Our target today is ribonuclease P/MRP protein subunit POP5, from a seed plant.

Target sequence: MVVYKHRYLVLEIYLNPDREDKDDGAFSDVAITIAIKQSLEANFGEHGLAASLIRLKVQYFNPVTKLCIVRCLRREYQKIWCAITLITSIGNCPAFFNLLDLNGSIRSCKKYALKYDKAKFALYNLMQGGRQCEEVHKLAFNCFEKIKRLEG

Starting binder, a 66-residue minibinder: MSAVVEKFLKLPPEDRKKAIEAYEEFVETLEEIYRDAKKDGSEGAENILQRIIYVIRILRRLKAAQ

Backbone model:
């Protein structure tokens, strides 16, 4: 029986401040995964990419708050963290990652993610002038529920 | 001028006060996360501190634009 030891990176994605605020970038788990793989290959070669792919997964992404949780092998996390910090775009959209937490437990990540996302959604809602799109509220609520159901 | 300041200036004055209060609460939330990370010896603690500094700079700009 193989037991994998993981690390979880809690990441914030932010856009270039020089971009217009209406270009929210339709990021997805797939787009984020591609960006990470491209950075791993560019900086560590094909062998570095292949080793890092083992157990690599975007566990969570909130498209409103731009919070992301990435699972990886414990022995690969520094390489993956380095590759992530070198990312300057997701697809054709300039974007950057900031590490908020590094943890061996998904349960600890869920605590931080829930606190962060609730606080940031409240800011987002207020900055829209109190106007709320029902679709955005539903999306945020679904994301909060996804955090609660995450399993390691 | 950043997009955050531009959106802030479009708000009615009473909503600007609420936005500043919400940013202050967000800073407090990040500070709680930071203290927990330091207590746990988390390698990410310094990155949280850098995020706190960044949000405080935004908050200062909003207060000045108010």
């Amino acid at each position: 029986m193989v037991v994998y030891k993981h690390r979880y990176l809690v990441l914030e994605i932010y856009l270039n401040p020089d971009r217009e605020d209406k270009d929210d970038g339709a990021f997805s788990d797939v787009a984020i995964t591609i960006a990470i793989k491209q950075s791993l290959e560019a900086n560590f070669g094909e062998h570095g990419l292949a080793a890092s792919l083992i157990r690599l997964k975007v566990q969570y992404f909130n498209p409103v708050t731009k919070l992301c949780i990435v699972r990886c092998l414990r022995r690969e996390y520094q390489k993956i963290w380095c590759a992530i910090t070198l990312i300057t775009s997701i697809g054709n959209c300039p974007a950057f990652f900031n590490l908020l937490d590094l943890n061996g437990s998904i349960r600890s990540c869920k605590k931080y993610a829930l606190k962060y996302d609730k606080a940031k959604f409240a800011l987002y809602n207020l900055m829209q002038g109190g106007r709320q799109c029902e679709e955005v509220h539903k999306l945020a609520f679904n994301c909060f529920e996804k955090i609660k159901r995450l399993e390691g | 001028m950043s997009a955050v300041v531009e959106k802030f200036l479009k708000l009615p004055p009473e909503d600007r006060k609420k936005a500043i209060e919400a940013y202050e609460e967000f800073v407090e939330t990040l500070e709680e996360i930071y203290r927990d990370a330091k207590k746990d010896g988390s390698e990410g603690a310094e990155n949280i501190l850098q995020r706190i500094i960044y949000v405080i700079r935004i908050l200062r700009r909003l207060k000045a634009a108010q």

Everything you will hear about structures and outcomes comes from a model's predictions; none of it has been measured at the bench.

Trial 1 is Phe26→Leu, in the middle of the binder's second helix. In the starting design, Phe26 packs against the target's Tyr116, Ala119, Lys120 and Leu123. The substitution ranks far better than the start, so Leu26 is carried forward in the current lead. Leu26 keeps Tyr116, Ala119 and Lys120 but gives up Leu123. Nearby, the binder's Glu25 now reaches the target's Ala119, and its Ile33 reaches Asp101. A plausible reading is that a smaller, non-aromatic side chain suits this greasy patch better.

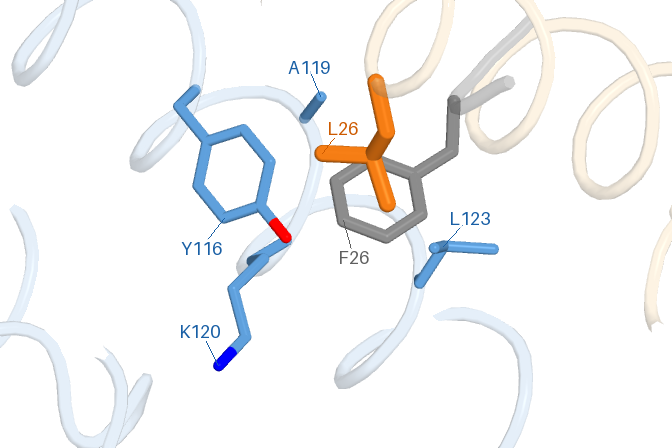
Close-up of Phe26→Leu with the target's Tyr116, Ala119, Lys120 and Leu123; the old side chain is gray, the new one orange and the target's residues blue. The close-ups each come from a single predicted structure, whose polar contacts are dashed; the text follows the consensus of the predictions, so the two can differ.

Trial 2 moves to the first helix: Lys7→Tyr. In the lead, Lys7 makes only a glancing contact with the target's Met127. Predicted affinity falls sharply, and the lead stays as it was. The model finds no dependable placement for the variant, so there are no new contacts to read. Tyrosine removes a positive charge, but so slight an original contact doesn't explain so large a drop.

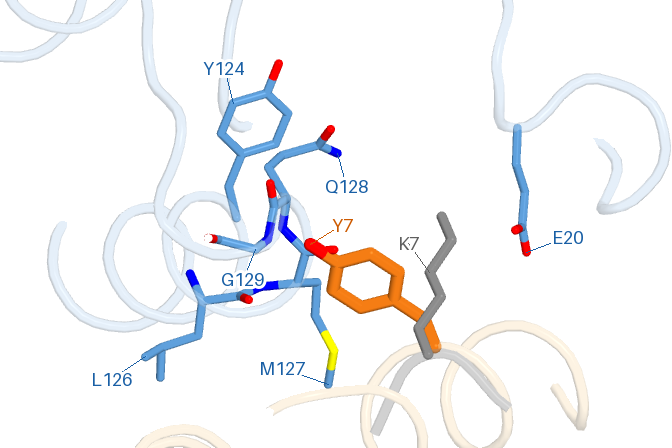
Close-up of Lys7→Tyr, laid onto the earlier design's pose, with the target's Glu20, Tyr124, Leu126, Met127, Gln128 and Gly129.

Trial 3 is next door, Phe8→Pro. Phe8 also just grazes the target's Met127. The variant comes out far behind in the prediction and is not kept. Again the modelled complex is too uncertain to give contacts. Here the likely trouble is in the binder itself, since proline tends to disrupt a helix.

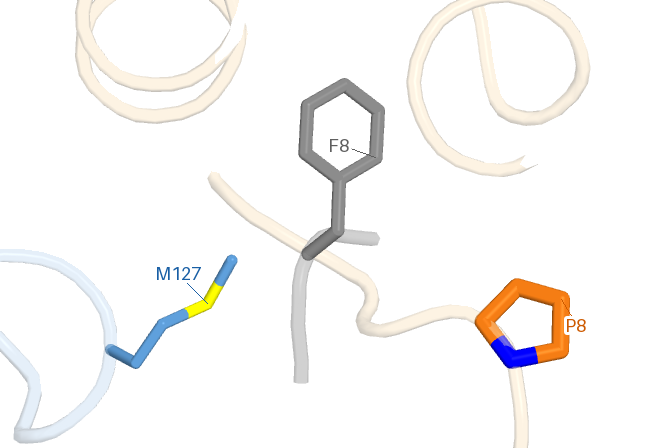
Close-up of Phe8→Pro, laid onto the earlier design's pose, with the target's Met127.

Trial 4 returns to the second helix with Glu25→Arg. Glu25 forms a salt bridge with the target's Lys115 and packs on Lys115 and Ala119. This one is expected to reduce affinity markedly, and Glu25 remains in the lead. No trustworthy pose emerges for Arg25. The substitution puts a positive charge where a negative one faced a lysine, so repulsion is a reasonable suspect.

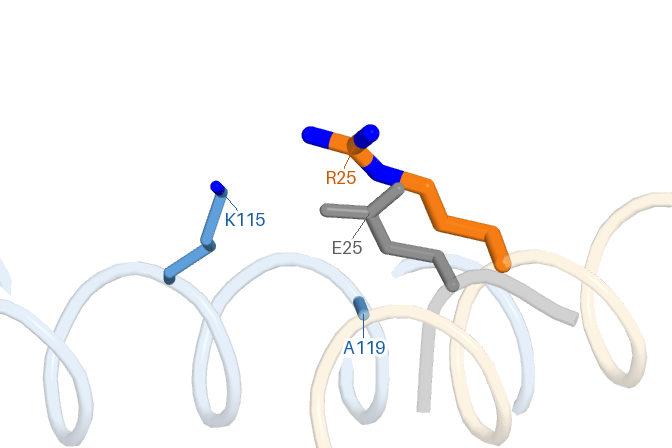
Close-up of Glu25→Arg with the target's Lys115 and Ala119.

Trial 5 makes two substitutions on that helix, Tyr23→His/Leu30→Phe. Tyr23 packs on the target's Leu123, while Leu30 packs on Leu100 and Tyr116. The pair ranks far worse than the current lead, which is unchanged. The model can't settle on how the variant binds. Histidine is more polar than tyrosine and phenylalanine is bulkier than leucine, but with both changed at once we can't say which one hurts.

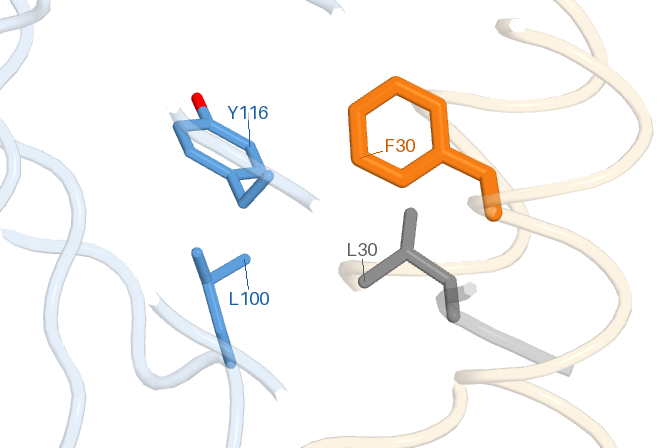
Close-up of Leu30→Phe with the target's Leu100 and Tyr116.

Trial 6 revisits the position that changed first: Leu26→Trp. Leu26 sits on the target's Tyr116, Ala119 and Lys120. Predicted affinity drops a long way, and leucine stays. Trp26 has no reliable placement. Tryptophan is larger still than the original phenylalanine, so excess bulk is the simplest inference.

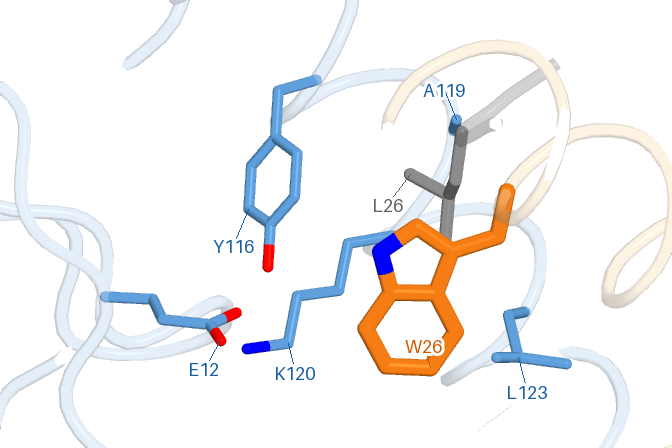
Close-up of Leu26→Trp with the target's Glu12, Tyr116, Ala119, Lys120 and Leu123.

Trial 7 is Lys18→Tyr, near the start of the second helix. Lys18 packs on the target's Leu126, presumably through the carbon-rich part of its side chain. The substitution comes out well behind the lead and is dropped. No contacts can be assigned with confidence. Tyrosine could in principle also pack on a leucine, so the lost contact alone doesn't account for the result.

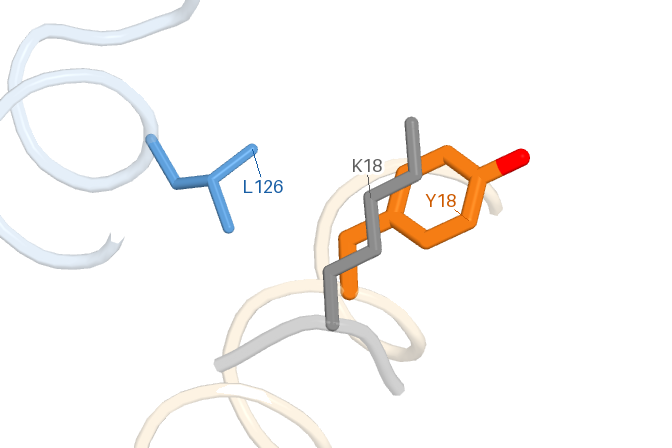
Close-up of Lys18→Tyr with the target's Leu126.

Trial 8 pairs two helices, Phe8→Leu/Ala22→Asn. Phe8 brushes the target's Met127, and Ala22 packs on Leu123. Together they are expected to reduce affinity by a large margin, so both original residues stay. The predicted pose is not dependable. A polar asparagine seems a poor match for Leu123, but the pairing leaves the blame unassigned.

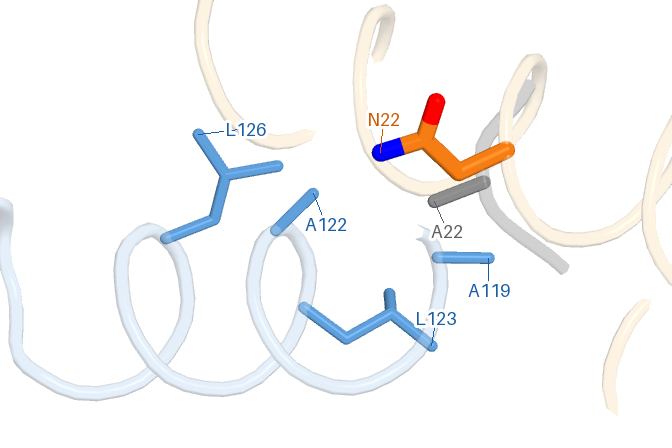
Close-up of Ala22→Asn, laid onto the earlier design's pose, with the target's Ala119, Ala122, Leu123 and Leu126.

Trial 9 goes to the loop before the third helix: Glu43→Ile. Glu43 hydrogen-bonds to the target's Tyr77 and Gln78, and it packs on Trp81. The variant ranks far worse, and Glu43 is retained. Its binding mode can't be modelled with any certainty. Isoleucine's side chain cannot hydrogen-bond, which probably matters beside these polar partners.

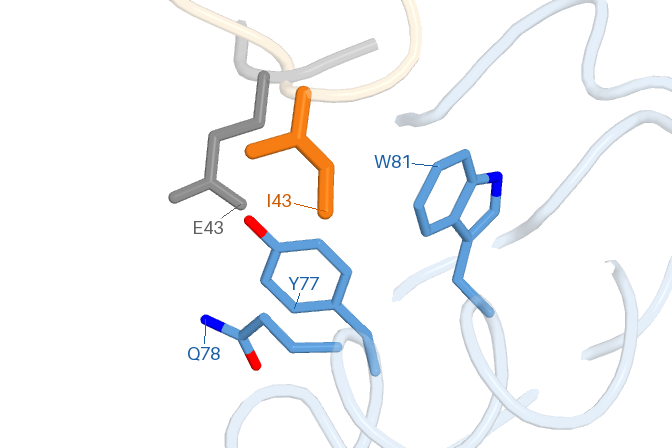
Close-up of Glu43→Ile with the target's Tyr77, Gln78 and Trp81.

Trial 10 goes back to the first helix with Lys7→Ala. As before, Lys7 has only that light touch on the target's Met127. Predicted affinity falls steeply, and the lead is untouched. The model offers no firm pose. Alanine and the earlier tyrosine differ greatly in size but share the loss of lysine's positive charge, so the charge may matter, though the contacts don't show how.

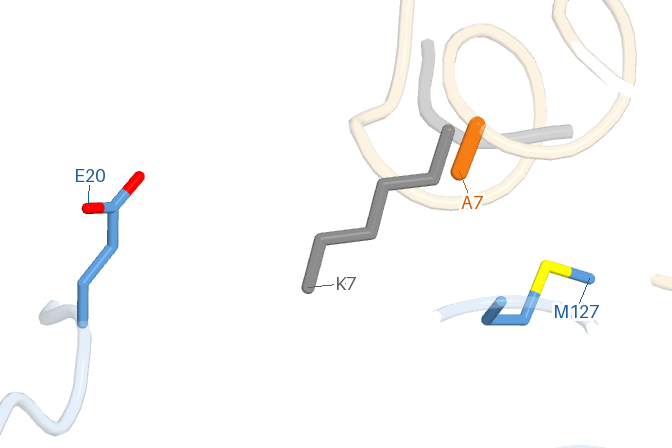
Close-up of Lys7→Ala with the target's Glu20 and Met127.

Trial 11 is a subtle one, Ile33→Leu, toward the far end of the second helix. Ile33 packs on the target's Asp101 and Tyr112. Leucine ranks worse, a plain loss rather than a collapse, and isoleucine stays. This time the pose is readable: Leu33 keeps both neighbors and adds Leu100, while the binder's Arg51 loses its own packing on Leu100. One contact is traded for another, so the contacts alone don't explain the loss; the side chain's shape may be at fault.

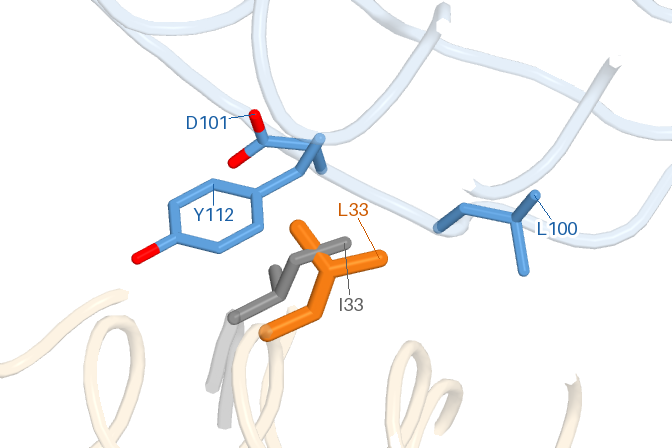
Close-up of Ile33→Leu with the target's Leu100, Asp101 and Tyr112.

Trial 12 pairs Ile33→Phe/Asp36→Met. Ile33 starts with the same two neighbors, and Asp36 hydrogen-bonds to the target's Tyr112. The double substitution comes out far behind in the prediction and is not adopted. Phe33 gathers more neighbors, namely Leu100, Asp101, Tyr112 and Tyr116. Met36 packs on Tyr112 without the hydrogen bond. Elsewhere the binder's Glu32 loses its salt bridge with Lys115, Lys18 leaves Leu126 and Thr29 leaves Lys115. The new packing may cost more than it brings, but we can't divide the penalty between the two.

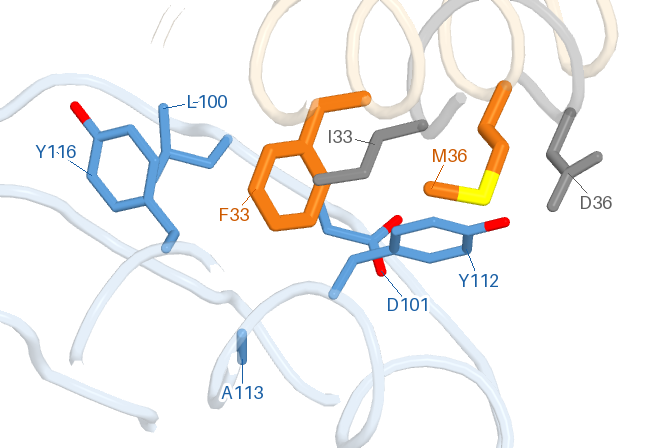
Close-up of Ile33→Phe/Asp36→Met with the target's Leu100, Asp101, Tyr112, Ala113 and Tyr116.

Trial 13 tests the second-helix lysine again, as Lys18→Asn. In the lead this residue still lies against the target's Leu126. Predicted affinity goes down sharply, and Lys18 is kept. No usable pose comes back. Asparagine is shorter and uncharged; tyrosine was bulky and also uncharged. What the two share is the loss of lysine's charge and long, flexible chain, either of which could be important.

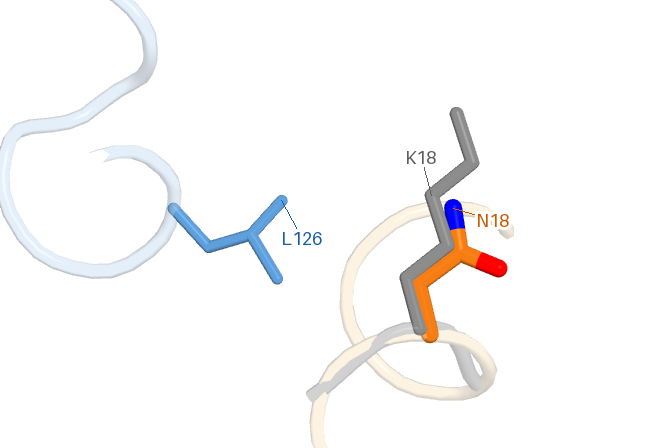
Close-up of Lys18→Asn, laid onto the earlier design's pose, with the target's Leu126.

Trial 14 combines neighbors, Glu25→Asp/Leu26→Tyr. Glu25 has its salt bridge with the target's Lys115, and Leu26 covers Tyr116, Ala119 and Lys120. The pair ranks far worse, leaving the lead in place. The modelled arrangement is unreliable. Aspartate keeps the negative charge but is shorter, and tyrosine brings back an aromatic ring at 26. That ring is a fair suspect given the earlier trials there, though this one doesn't isolate it.

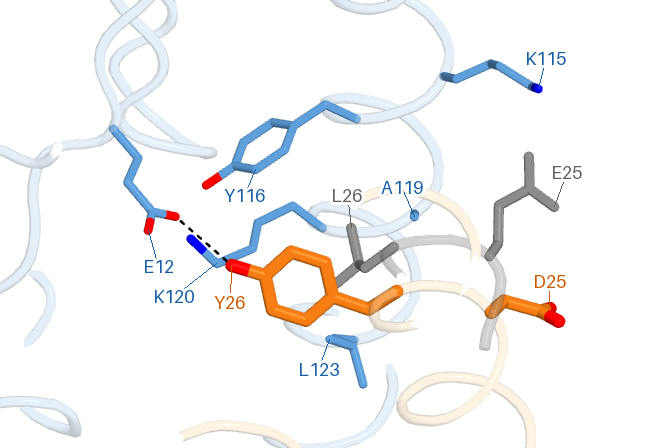
Close-up of Leu26→Tyr/Glu25→Asp with the target's Glu12, Lys115, Tyr116, Ala119, Lys120 and Leu123.

Trial 15 is Tyr54→Phe, on the third helix. It removes a single hydroxyl group from a residue with no steady contact to the target. Even so, the substitution is expected to reduce affinity greatly, and tyrosine remains. The variant's pose is too doubtful to interpret. Nothing in the contacts explains this result.

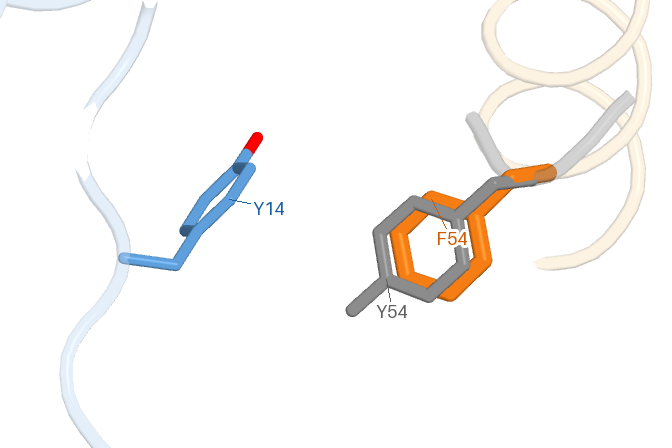
Close-up of Tyr54→Phe with the target's Tyr14.

Trial 16 spans the second helix: Asp15→Phe/Leu26→Arg. Asp15 packs on the target's Leu126, and Leu26 holds its usual place on Tyr116, Ala119 and Lys120. The variant comes out far behind, and neither substitution is kept. No credible set of contacts results. Arg26 would bring a positive charge close to the target's Lys120, an unpromising match, but Phe15 may share the blame.

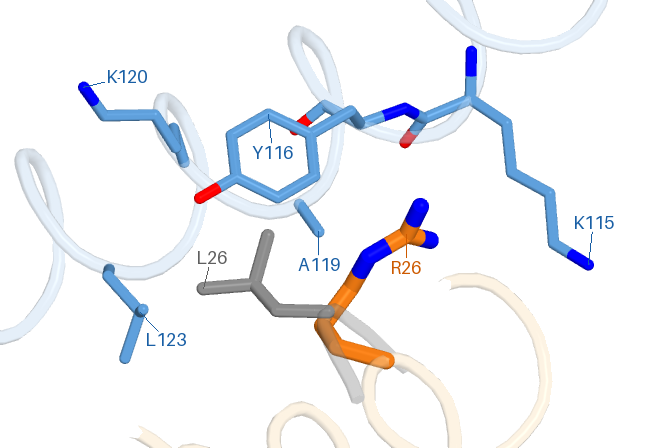
Close-up of Leu26→Arg, laid onto the earlier design's pose, with the target's Lys115, Tyr116, Ala119, Lys120 and Leu123.

Trial 17 turns to the third helix with Arg51→Ser. Arg51 forms a salt bridge with the target's Glu12 and packs on Leu100. Serine ranks worse, though not drastically, and arginine stays. The model shows Ser51 hydrogen-bonding to Glu12 and Asn98. Meanwhile the binder's Asp15, Glu25 and Ile33 lose their packing on Leu126, Ala119 and Asp101. A small, neutral side chain probably can't make up for the lost charge pairing and packing.

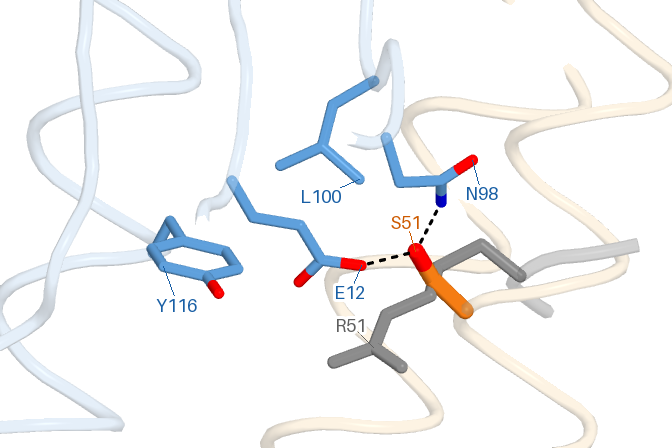
Close-up of Arg51→Ser with the target's Glu12, Asn98, Leu100 and Tyr116.

Trial 18 stays at that position: Arg51→Glu. The residue being replaced is the same arginine, paired with the target's Glu12 and resting on Leu100. The substitution ranks far better, and Glu51 joins the current lead. It forms a salt bridge with the target's Arg19, hydrogen-bonds to Asn98 and still packs on Leu100. It also sits near Glu12, a like charge, which ought to count against it. The new pairing with Arg19 likely outweighs that cost. Elsewhere, the binder's Met1 gains a backbone hydrogen bond to Glu20, while Glu43 loses its packing on Trp81.

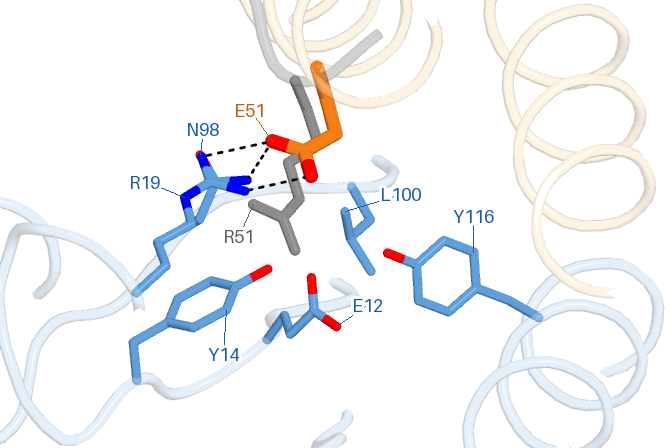
Close-up of Arg51→Glu with the target's Glu12, Tyr14, Arg19, Asn98, Leu100 and Tyr116.

Trial 19 is Ala22→Leu/Glu28→Gly, both on the second helix. Ala22 packs on the target's Leu123, and Glu28 has no steady contact with the target. The pair ranks better than the current lead, a clear gain, and both substitutions are carried forward. Leu22 packs on Ala122 as well as Leu123, and the binder's Phe8 now packs on Met127. Gly28 still touches nothing on the target. A larger greasy side chain plausibly helps at 22, but the effect of Gly28 was never separated from it.

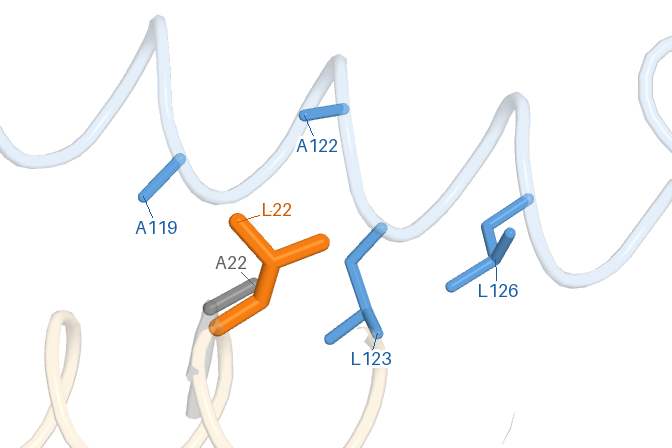
Close-up of Ala22→Leu with the target's Ala119, Ala122, Leu123 and Leu126.

That last variant is the overall best, predicted to rank far better than the starting design. It carries Ala22→Leu, Phe26→Leu, Glu28→Gly and Arg51→Glu.

Final design: MSAVVEKFLKLPPEDRKKAIELYEELVGTLEEIYRDAKKDGSEGAENILQEIIYVIRILRRLKAAQ

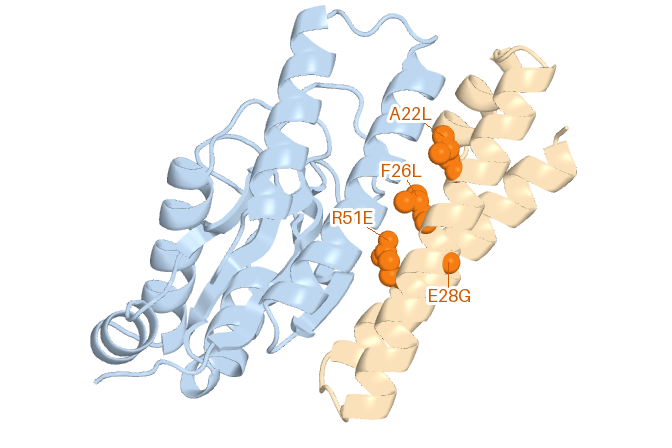
The whole final complex, with the target pale blue, the binder pale orange, and the side chains that differ from the start shown as orange spheres.

So what does this target want from a binder? The predictions favor a second helix with a greasy face. Leu22 and Tyr23 lie against the target's Leu123, Leu26 against Tyr116 and Ala119, Leu30 against Leu100 and Tyr116, and Ile33 against Asp101 and Tyr112. Size matters along this face. Position 26 is the best tested: leucine beats phenylalanine and tryptophan outright, while tyrosine and arginine failed only in company. At 33, isoleucine is favored over leucine, and phenylalanine fared badly alongside a second change. At 22, leucine looks promising and asparagine doesn't, though both arrived with partners.

Around that face, charge should be matched to the target. Keep an acid at 25, near Lys115, and avoid arginine there. Glu32 pairs with Lys115 in the final model. At 51, glutamate is preferred to arginine, and arginine to serine, with Arg19 the likely attraction. In the loop, keep Glu43 for its hydrogen bond to Tyr77; isoleucine is strongly disfavored.

Finally, respect the quiet positions. Lys7, Lys18 and Tyr54 tolerated none of the substitutions tried, and proline at 8 was heavily penalized, although their contacts with the target are slight or modest. The predictions favor leaving them alone, even where we can't say why.